# Shaping a minibinder for a Pseudomonas DUF1795 domain-containing protein

The target, a DUF1795 domain-containing protein from Pseudomonas (possibly one domain of it): MAAYLTQDLTLELGDETPEDTSMNMLAFRERGTSLVIARSPLPLGQTLQDFYQQQLTQLRERLGATISEPQAAIAGVARDIQGLETSLHFKRGEVLSYQRQLVYVLNGQNRFVALSYTKQTPLQAADLAHWEAIKAGLRLN

The starting minibinder, 63 residues long: RLIFESYDDDDDFDIYRYRSPDGKYYFELLVPKDGKGPNFLIVYDADGNILAVMAVTDASFLQ

Predicted structure:
């Protein structure tokens, strides 16, 4: 029997285990920042690094995003999230965005997870401290 | 669950725009006209600020 939990409810899904493609969007209105959590399958046979580098290459080449070289990042209260982090800025029309992104794979599930922390102006020291606290406070379920 | 709003295009992409039912979020799905590489998703808030940009391989959840 599979159960799917949200903050609001628990769903009993019987013998079917769905692929979770949900997205979470959190707004820090007083800071002017946001956090988006996205999920997708990691293709079989690909490492996190190969998959993420392919995505970053496409974002740079096709959308003109300015993206730092991804760097290894360890996150979580238990320091059990071994992922990759990059900084990115991107312009779409007249709209600018500046973000930090952490990506990782859930242990044993081949599920790619991306956390994007974004502001419409360059991230200041207080914003980066908040981002670091978010990463340090993660707990895997 | 997303509501289709409009189609547009430029030299590089077919552009599909959606909104959330509550009007708080907007989405652009960029589909390369040359058929090469992934699609891209851009997420906006109600004020037009960009919340995320990502490459996506499966956009069926929008349709």

The site combines a sheet surface, including target M23, M25, V36 and F90, with a helix bearing target Q55, Q58, L59, R62 and L63. The binder lays the strand around its residues 51–55 across this site, while its E28 and D34 form salt bridges with target R92 and R62, respectively.

All structures and binding changes here are computed, not measured, and reflect how a structure predictor rates each interface. Each candidate is compared with the baseline, the best design so far.

## Candidate 1: N39D and F40I

Binder N39 has no steady target contact, while F40 rests against target Q58, L59, R62 and L63. What happens when they become aspartate and isoleucine?

Prediction: The pair is tolerated, and the baseline stays. I40 reaches the same helix residues, suggesting that this patch needs no aromatic ring.

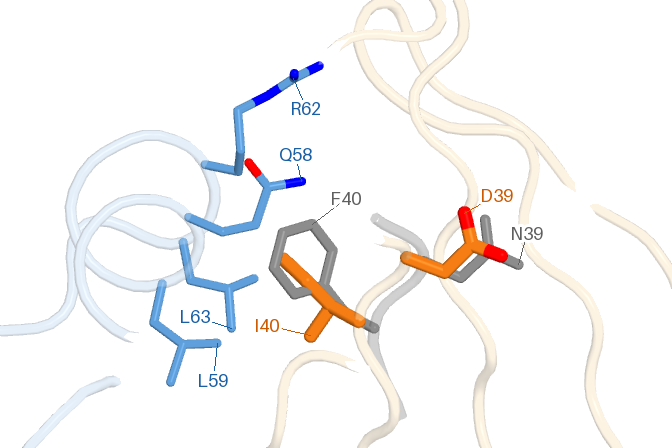
F40I and N39D, with old side chains in gray, new ones in orange, and target Q58, L59, R62 and L63 in blue. In every panel, a dashed line is a polar contact in that particular model; some don't hold up in repeat predictions, and the text doesn't count them.

## Candidate 2: P38S, F40Y, N49H and A52W

Binder P38 and F40 lie against the target helix, N49 meets target Q120, and A52 meets target V36. How does replacing all four play out?

Prediction: The modelled interaction gets weaker. The binder cannot be placed reliably, so contacts offer no explanation, though tryptophan may be too bulky for alanine's space.

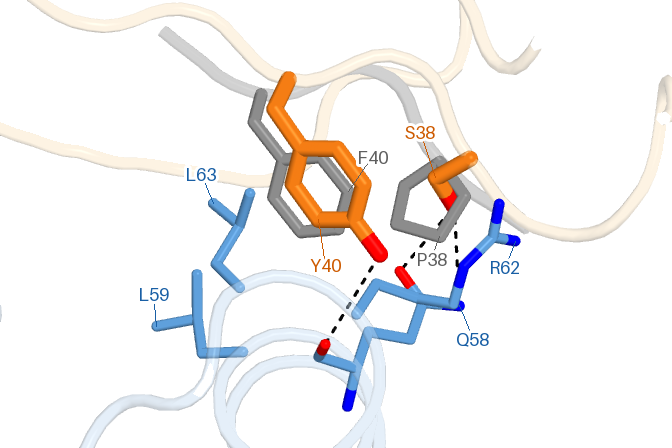
F40Y and P38S with target Q58, L59, R62 and L63.

## Candidate 3: L41P and L51H

Binder L41 grazes target M23, and the L51 backbone hydrogen-bonds to target T118. What do proline and histidine do in these strands?

Prediction: A large loss, with no dependable binding arrangement. Proline lacks a backbone NH and may disrupt its strand, although histidine could also contribute.

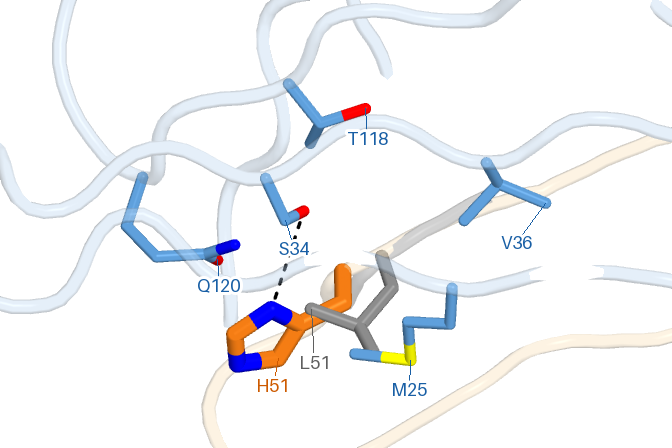
L51H with target M25, S34, V36, T118 and Q120.

## Candidate 4: D12E and L30Y

Binder D12 only brushes target R62, while L30 leans on target L63 and R92. What follows from a longer acid and an aromatic ring?

Prediction: Little changes, and neither substitution is kept. Y30 hydrogen-bonds to target R92 but leaves L63, plausibly an even trade.

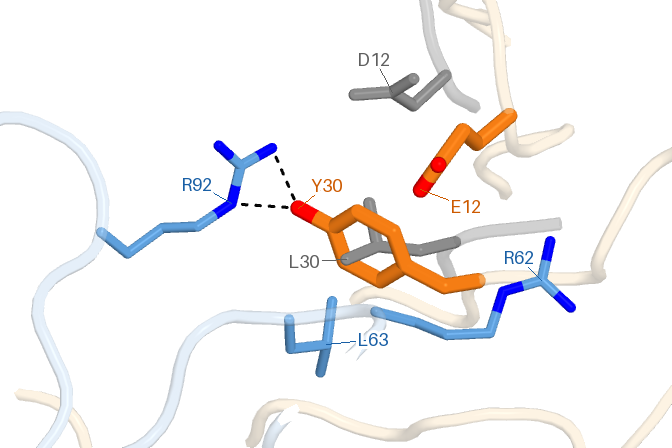
L30Y and D12E with target R62, L63 and R92.

## Candidate 5: D9E and M54A

Binder D9 makes no lasting target contact, whereas M54 touches target M23 and A38. What if the first grows and the second shrinks?

Prediction: The pair is damaging. A54 scarcely reaches target A38, and binder F40 loses contact with target R62 and L63. Since E9 stays unengaged, the missing methionine is the likelier cause.

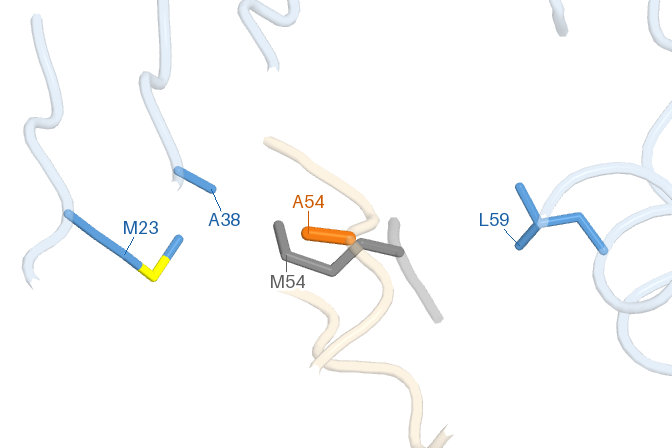
M54A with target M23, A38 and L59.

## Candidate 6: K36N and I50E

The binder's K36 backbone bonds to target R62. Its I50 sits against target F90, V95 and S97, with a backbone bond to Q120. How do asparagine and glutamate fare?

Prediction: A loss. Both backbone bonds survive, and E50 adds a hydrogen bond to target S97 but leaves V95. Placing a charge beside nonpolar groups probably costs more than that bond repays.

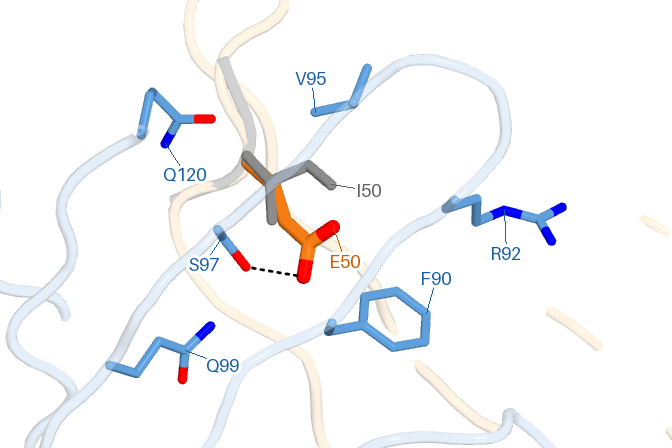
I50E with target F90, V95, S97 and Q120.

## Candidate 7: F40I and L51V

Binder F40 covers the target helix, and L51 holds target T118 through its backbone. What is the effect of two smaller, branched side chains?

Prediction: They are tolerated, without displacing the baseline. I40 keeps the helix contacts, and V51 keeps its bond while touching target S34 and V36. Both remain hydrophobic, which may explain the even result.

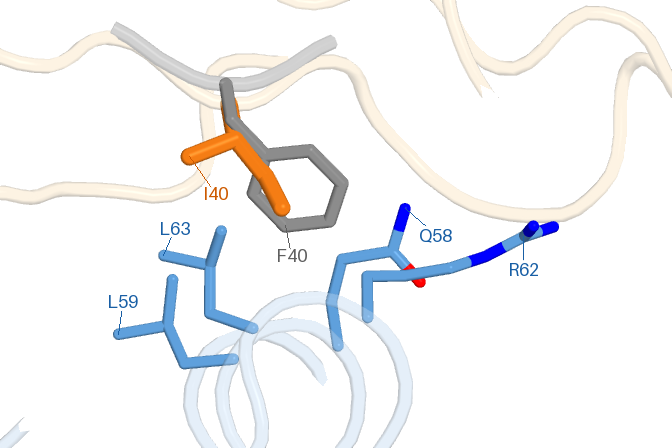
F40I with target Q58, L59, R62 and L63.

## Candidate 8: P32N and L51Q

Binder P32 lies just within reach of target R62, and L51 makes its backbone bond to target T118. How does the interface respond to two amides?

Prediction: The modelled interaction weakens, and the binder's placement becomes uncertain. A polar residue 51 may suit the surface near target V36 poorly, but losing proline could matter too.

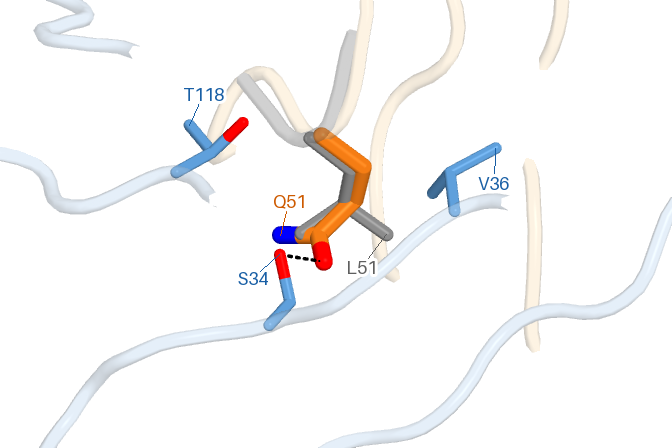
L51Q with target S34, V36 and T118.

## Candidate 9: S20T and L51A

Binder S20 has no regular partner on the target, while the L51 backbone pairs with target T118. What comes of threonine and alanine here?

Prediction: A gain, and this becomes the baseline. A51 retains the bond. Binder N49 replaces I50 in hydrogen-bonding to target Q120, and the binder's V53 backbone bonds to target Q99. A small residue 51 may let the strand settle more closely, though S20T is not tested separately.

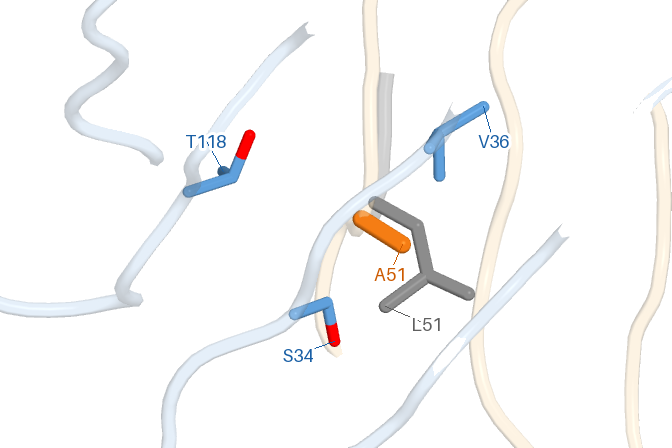
L51A with target S34, V36 and T118.

## Candidate 10: I50A and A55V

Binder I50 contacts target F90, V95 and S97, and A55 touches target Q55. What if one loses bulk while the other adds it?

Prediction: The pair is severely damaging, and no reliable complex emerges. Stripping away isoleucine's hydrophobic contact is one plausible cause, and crowding by valine is another.

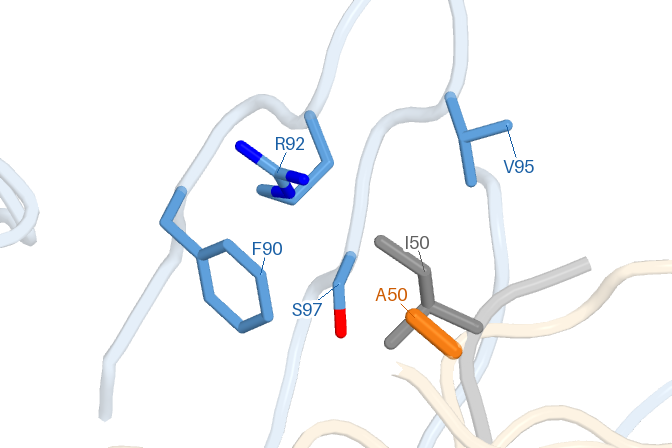
I50A with target F90, R92, V95 and S97.

## Candidate 11: A52L and V53I

Binder A52 faces target V36, while V53 meets target L88 and F90 and bonds to Q99 through its backbone. What does enlarging both do?

Prediction: The modelled interaction gets much weaker. With the binder's position unresolved, the reason is uncertain, but leucine may push the strand away from the target sheet.

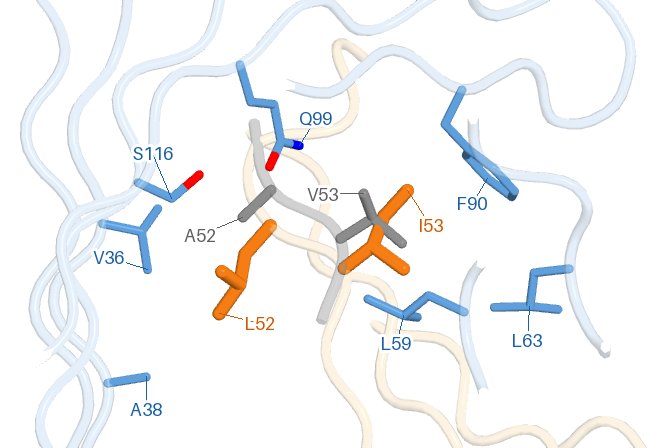
V53I and A52L with target V36, A38, L59, F90 and Q99.

## Candidate 12: A51L and M54H

Binder A51 has the backbone bond to target T118, and M54 lies against target M23 and A38. How does restoring leucine alongside a histidine turn out?

Prediction: A loss. L51 keeps its bond, but H54 misses target M23, and binder V53 loses its bond to target Q99. Both reversing L51A and replacing a flexible nonpolar chain may contribute.

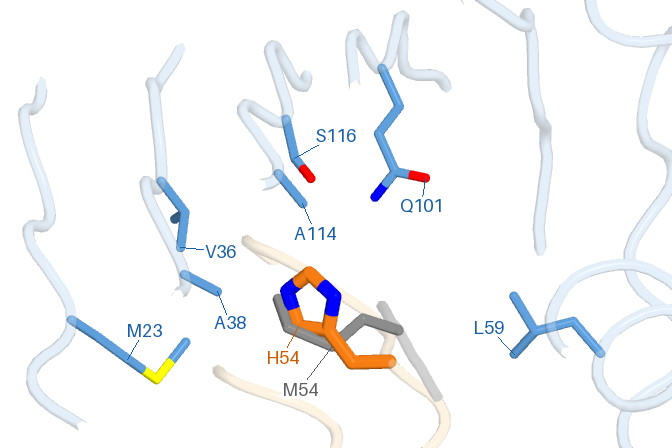
M54H with target M23, V36, A38 and L59.

## Candidate 13: D12E, P38Q, F40I and V43I

Binder D12 skims target R62, P38 touches target Q58, F40 covers the target helix, and V43 hardly reaches target M23 and M25. What do these substitutions do together?

Prediction: The set is advantageous and becomes the baseline. E12 forms a salt bridge with target R62, Q38 hydrogen-bonds to target Q55 and Q58, and I43 engages both methionines. I40 preserves the helix contacts. Because D12E and F40I appear earlier in neutral candidates, P38Q and V43I are likelier contributors, but neither is isolated.

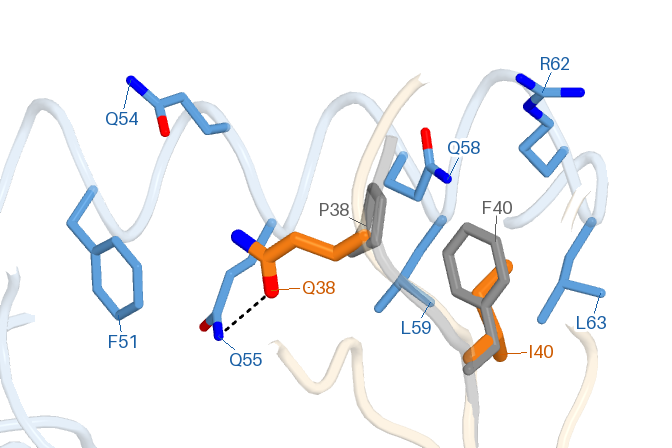
F40I and P38Q with target Q55, Q58, L59, R62 and L63.

## Candidate 14: T57Y and F61S

Near the binder's C terminus, T57 now touches target F51, and F61 rests on target M23. What happens when one position gains a ring and the other loses one?

Prediction: A large loss. Y57 reaches target P43 as well as F51, but S61 has no stable contact, and hydrogen bonds to target Q55 and Q99 vanish. Binder F61 may help anchor the tail.

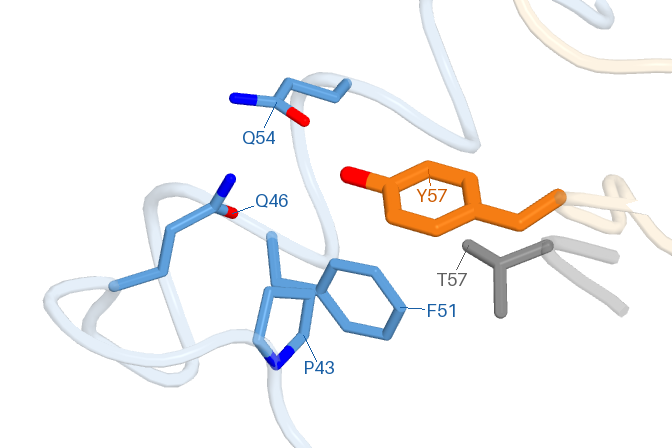
T57Y with target P43, Q46, F51 and Q54.

## Candidate 15: E28R, G37Y, Q38K and T57S

Binder E28 pairs with target R92, G37 grazes target Q58, Q38 bonds to target Q55 and Q58, and T57 meets target F51. How does this more positively charged combination fare?

Prediction: It is strongly damaging. Y37 adds a hydrogen bond to target E61, but the R92 salt bridge, Q55 bond and F51 contact disappear, as does binder D34's bridge to target R62. Extra positive charge probably suits these target arginines poorly.

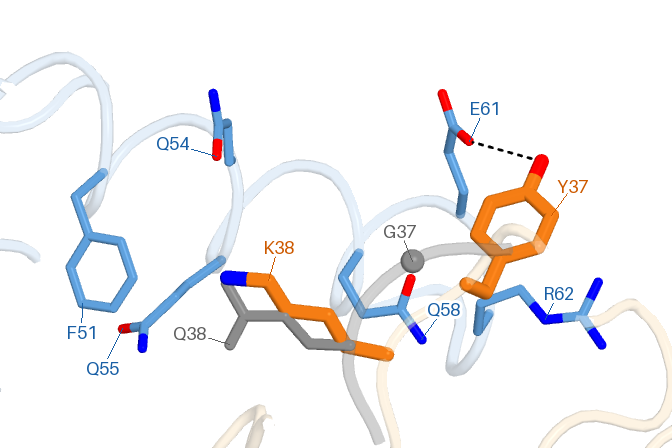
Q38K and G37Y with target Q55, Q58, E61 and R62.

## Candidate 16: R1G and V53F

Binder R1 has no consistent target contact. V53 touches target L88 and F90, with a backbone bond to Q99. What results from glycine and phenylalanine?

Prediction: The modelled interaction gets stronger, giving a new baseline. F53 keeps the bond and contacts target L59, L88, H89, F90, S97 and Q99. Its ring appears to fill a pocket that valine leaves partly empty. G1 remains unengaged, so V53F is the probable source.

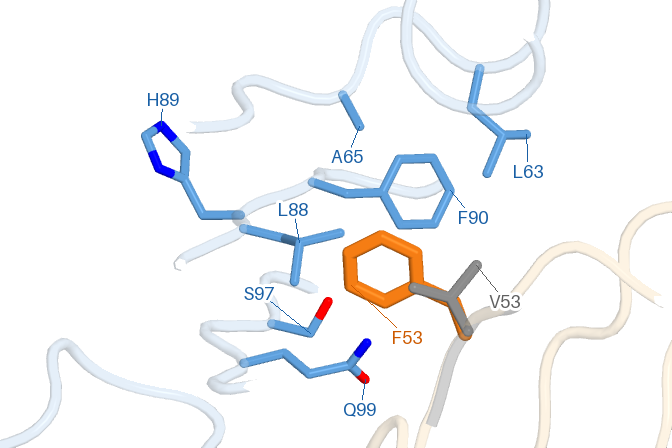
V53F with target L88, H89, F90, S97 and Q99.

## Candidate 17: Q38P, I50E, A52Y and F53V

Binder Q38 bonds to target Q55 and Q58, I50 and F53 share target F90, and A52 faces target V36. What follows when two reversions accompany glutamate and tyrosine?

Prediction: The loss is large. Y52 spreads over target V36, A38 and S116, but P38 lacks the bond to target Q55, E50 leaves target V95, and V53 fills less of the pocket. Several costs probably add up.

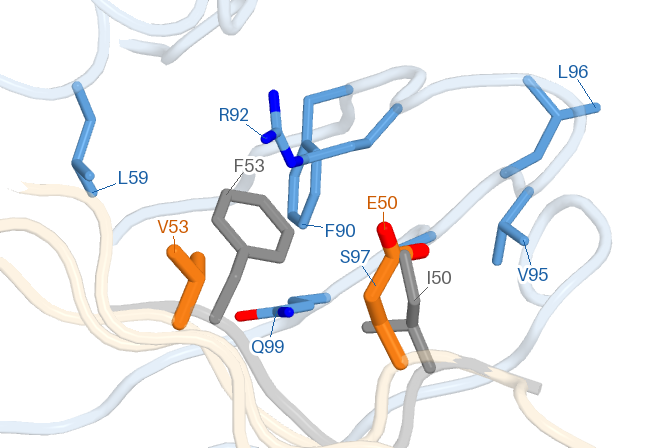
F53V and I50E with target L59, F90, V95, S97 and Q99.

## Candidate 18: Y25L and P32W

Binder Y25 lies on target M25, and P32 now rests against target R62. What do leucine and tryptophan bring?

Prediction: A much weaker modelled interaction. Both contacts persist, and W32 hydrogen-bonds to target Q58, but binder K36 loses its backbone bonds to target Q58 and R62. Tryptophan may displace the neighboring binder loop, though Y25L could share the blame.

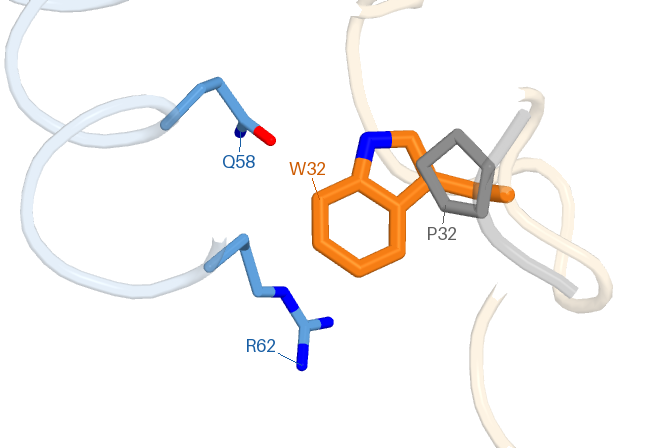
P32W with target Q58 and R62.

## Candidate 19: F27W and I50V

Binder F27 contacts target M25, while I50 spans target F90, V95 and S97. What is the effect of a larger ring and a shorter branch?

Prediction: The pair is highly damaging. W27 additionally reaches target M23, but V50 retains only target S97, and binder R17 approaches the like-charged target R92. Lost hydrophobic contact at position 50 fits the earlier results, although tryptophan may also disturb the fit.

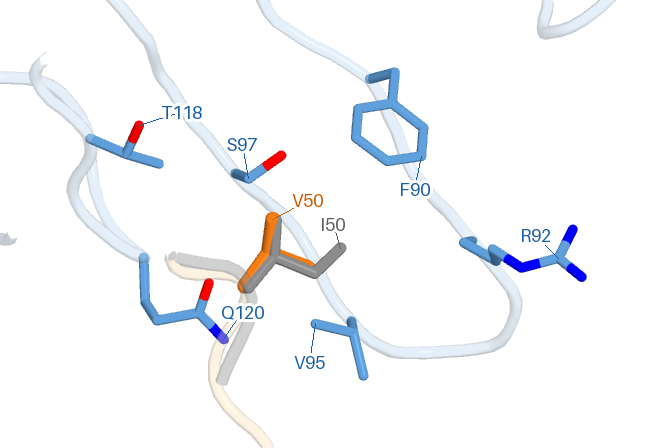
I50V with target F90, R92, V95 and S97.

## What this target wants from a binder

Candidate 16 is the best design, with a large predicted gain over the start. It carries R1G, D12E, S20T, P38Q, F40I, V43I, L51A and V53F.

Its sequence: GLIFESYDDDDEFDIYRYRTPDGKYYFELLVPKDGKGQNILIIYDADGNIAAFMAVTDASFLQ

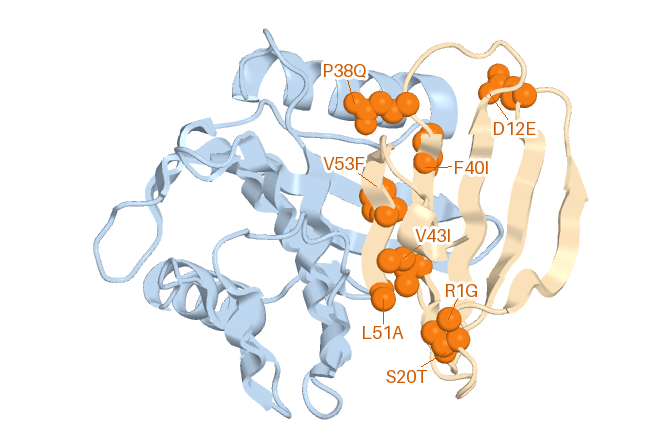
The final complex, with the target in pale blue, the binder in pale orange, and side chains that differ from the start as orange spheres.

The predictions favor a close fit along binder residues 50–53: isoleucine at 50 against target F90 and V95, alanines at 51 and 52, and phenylalanine at 53 among target L59, L88 and F90. Backbone hydrogen bonds to target T118 and Q99 secure this stretch.

Along the target helix, they favor a hydrophobic binder residue 40, either isoleucine or phenylalanine, and glutamine at 38 to bond with target Q55. Acids at binder 28 and 34 complement target R92 and R62. Aromatic residues at binder 25, 27 and 61, with isoleucine at 43, cover target M23 and M25.

The binder changes to avoid are those that accompany predicted losses: shortening or charging residue 50, making 51 polar, enlarging 52, replacing M54 or F61, putting proline at 41, replacing P32, and adding positive charge near the target's arginines. Every candidate combines substitutions, so each of these preferences is an inference, firmest where the pattern recurs.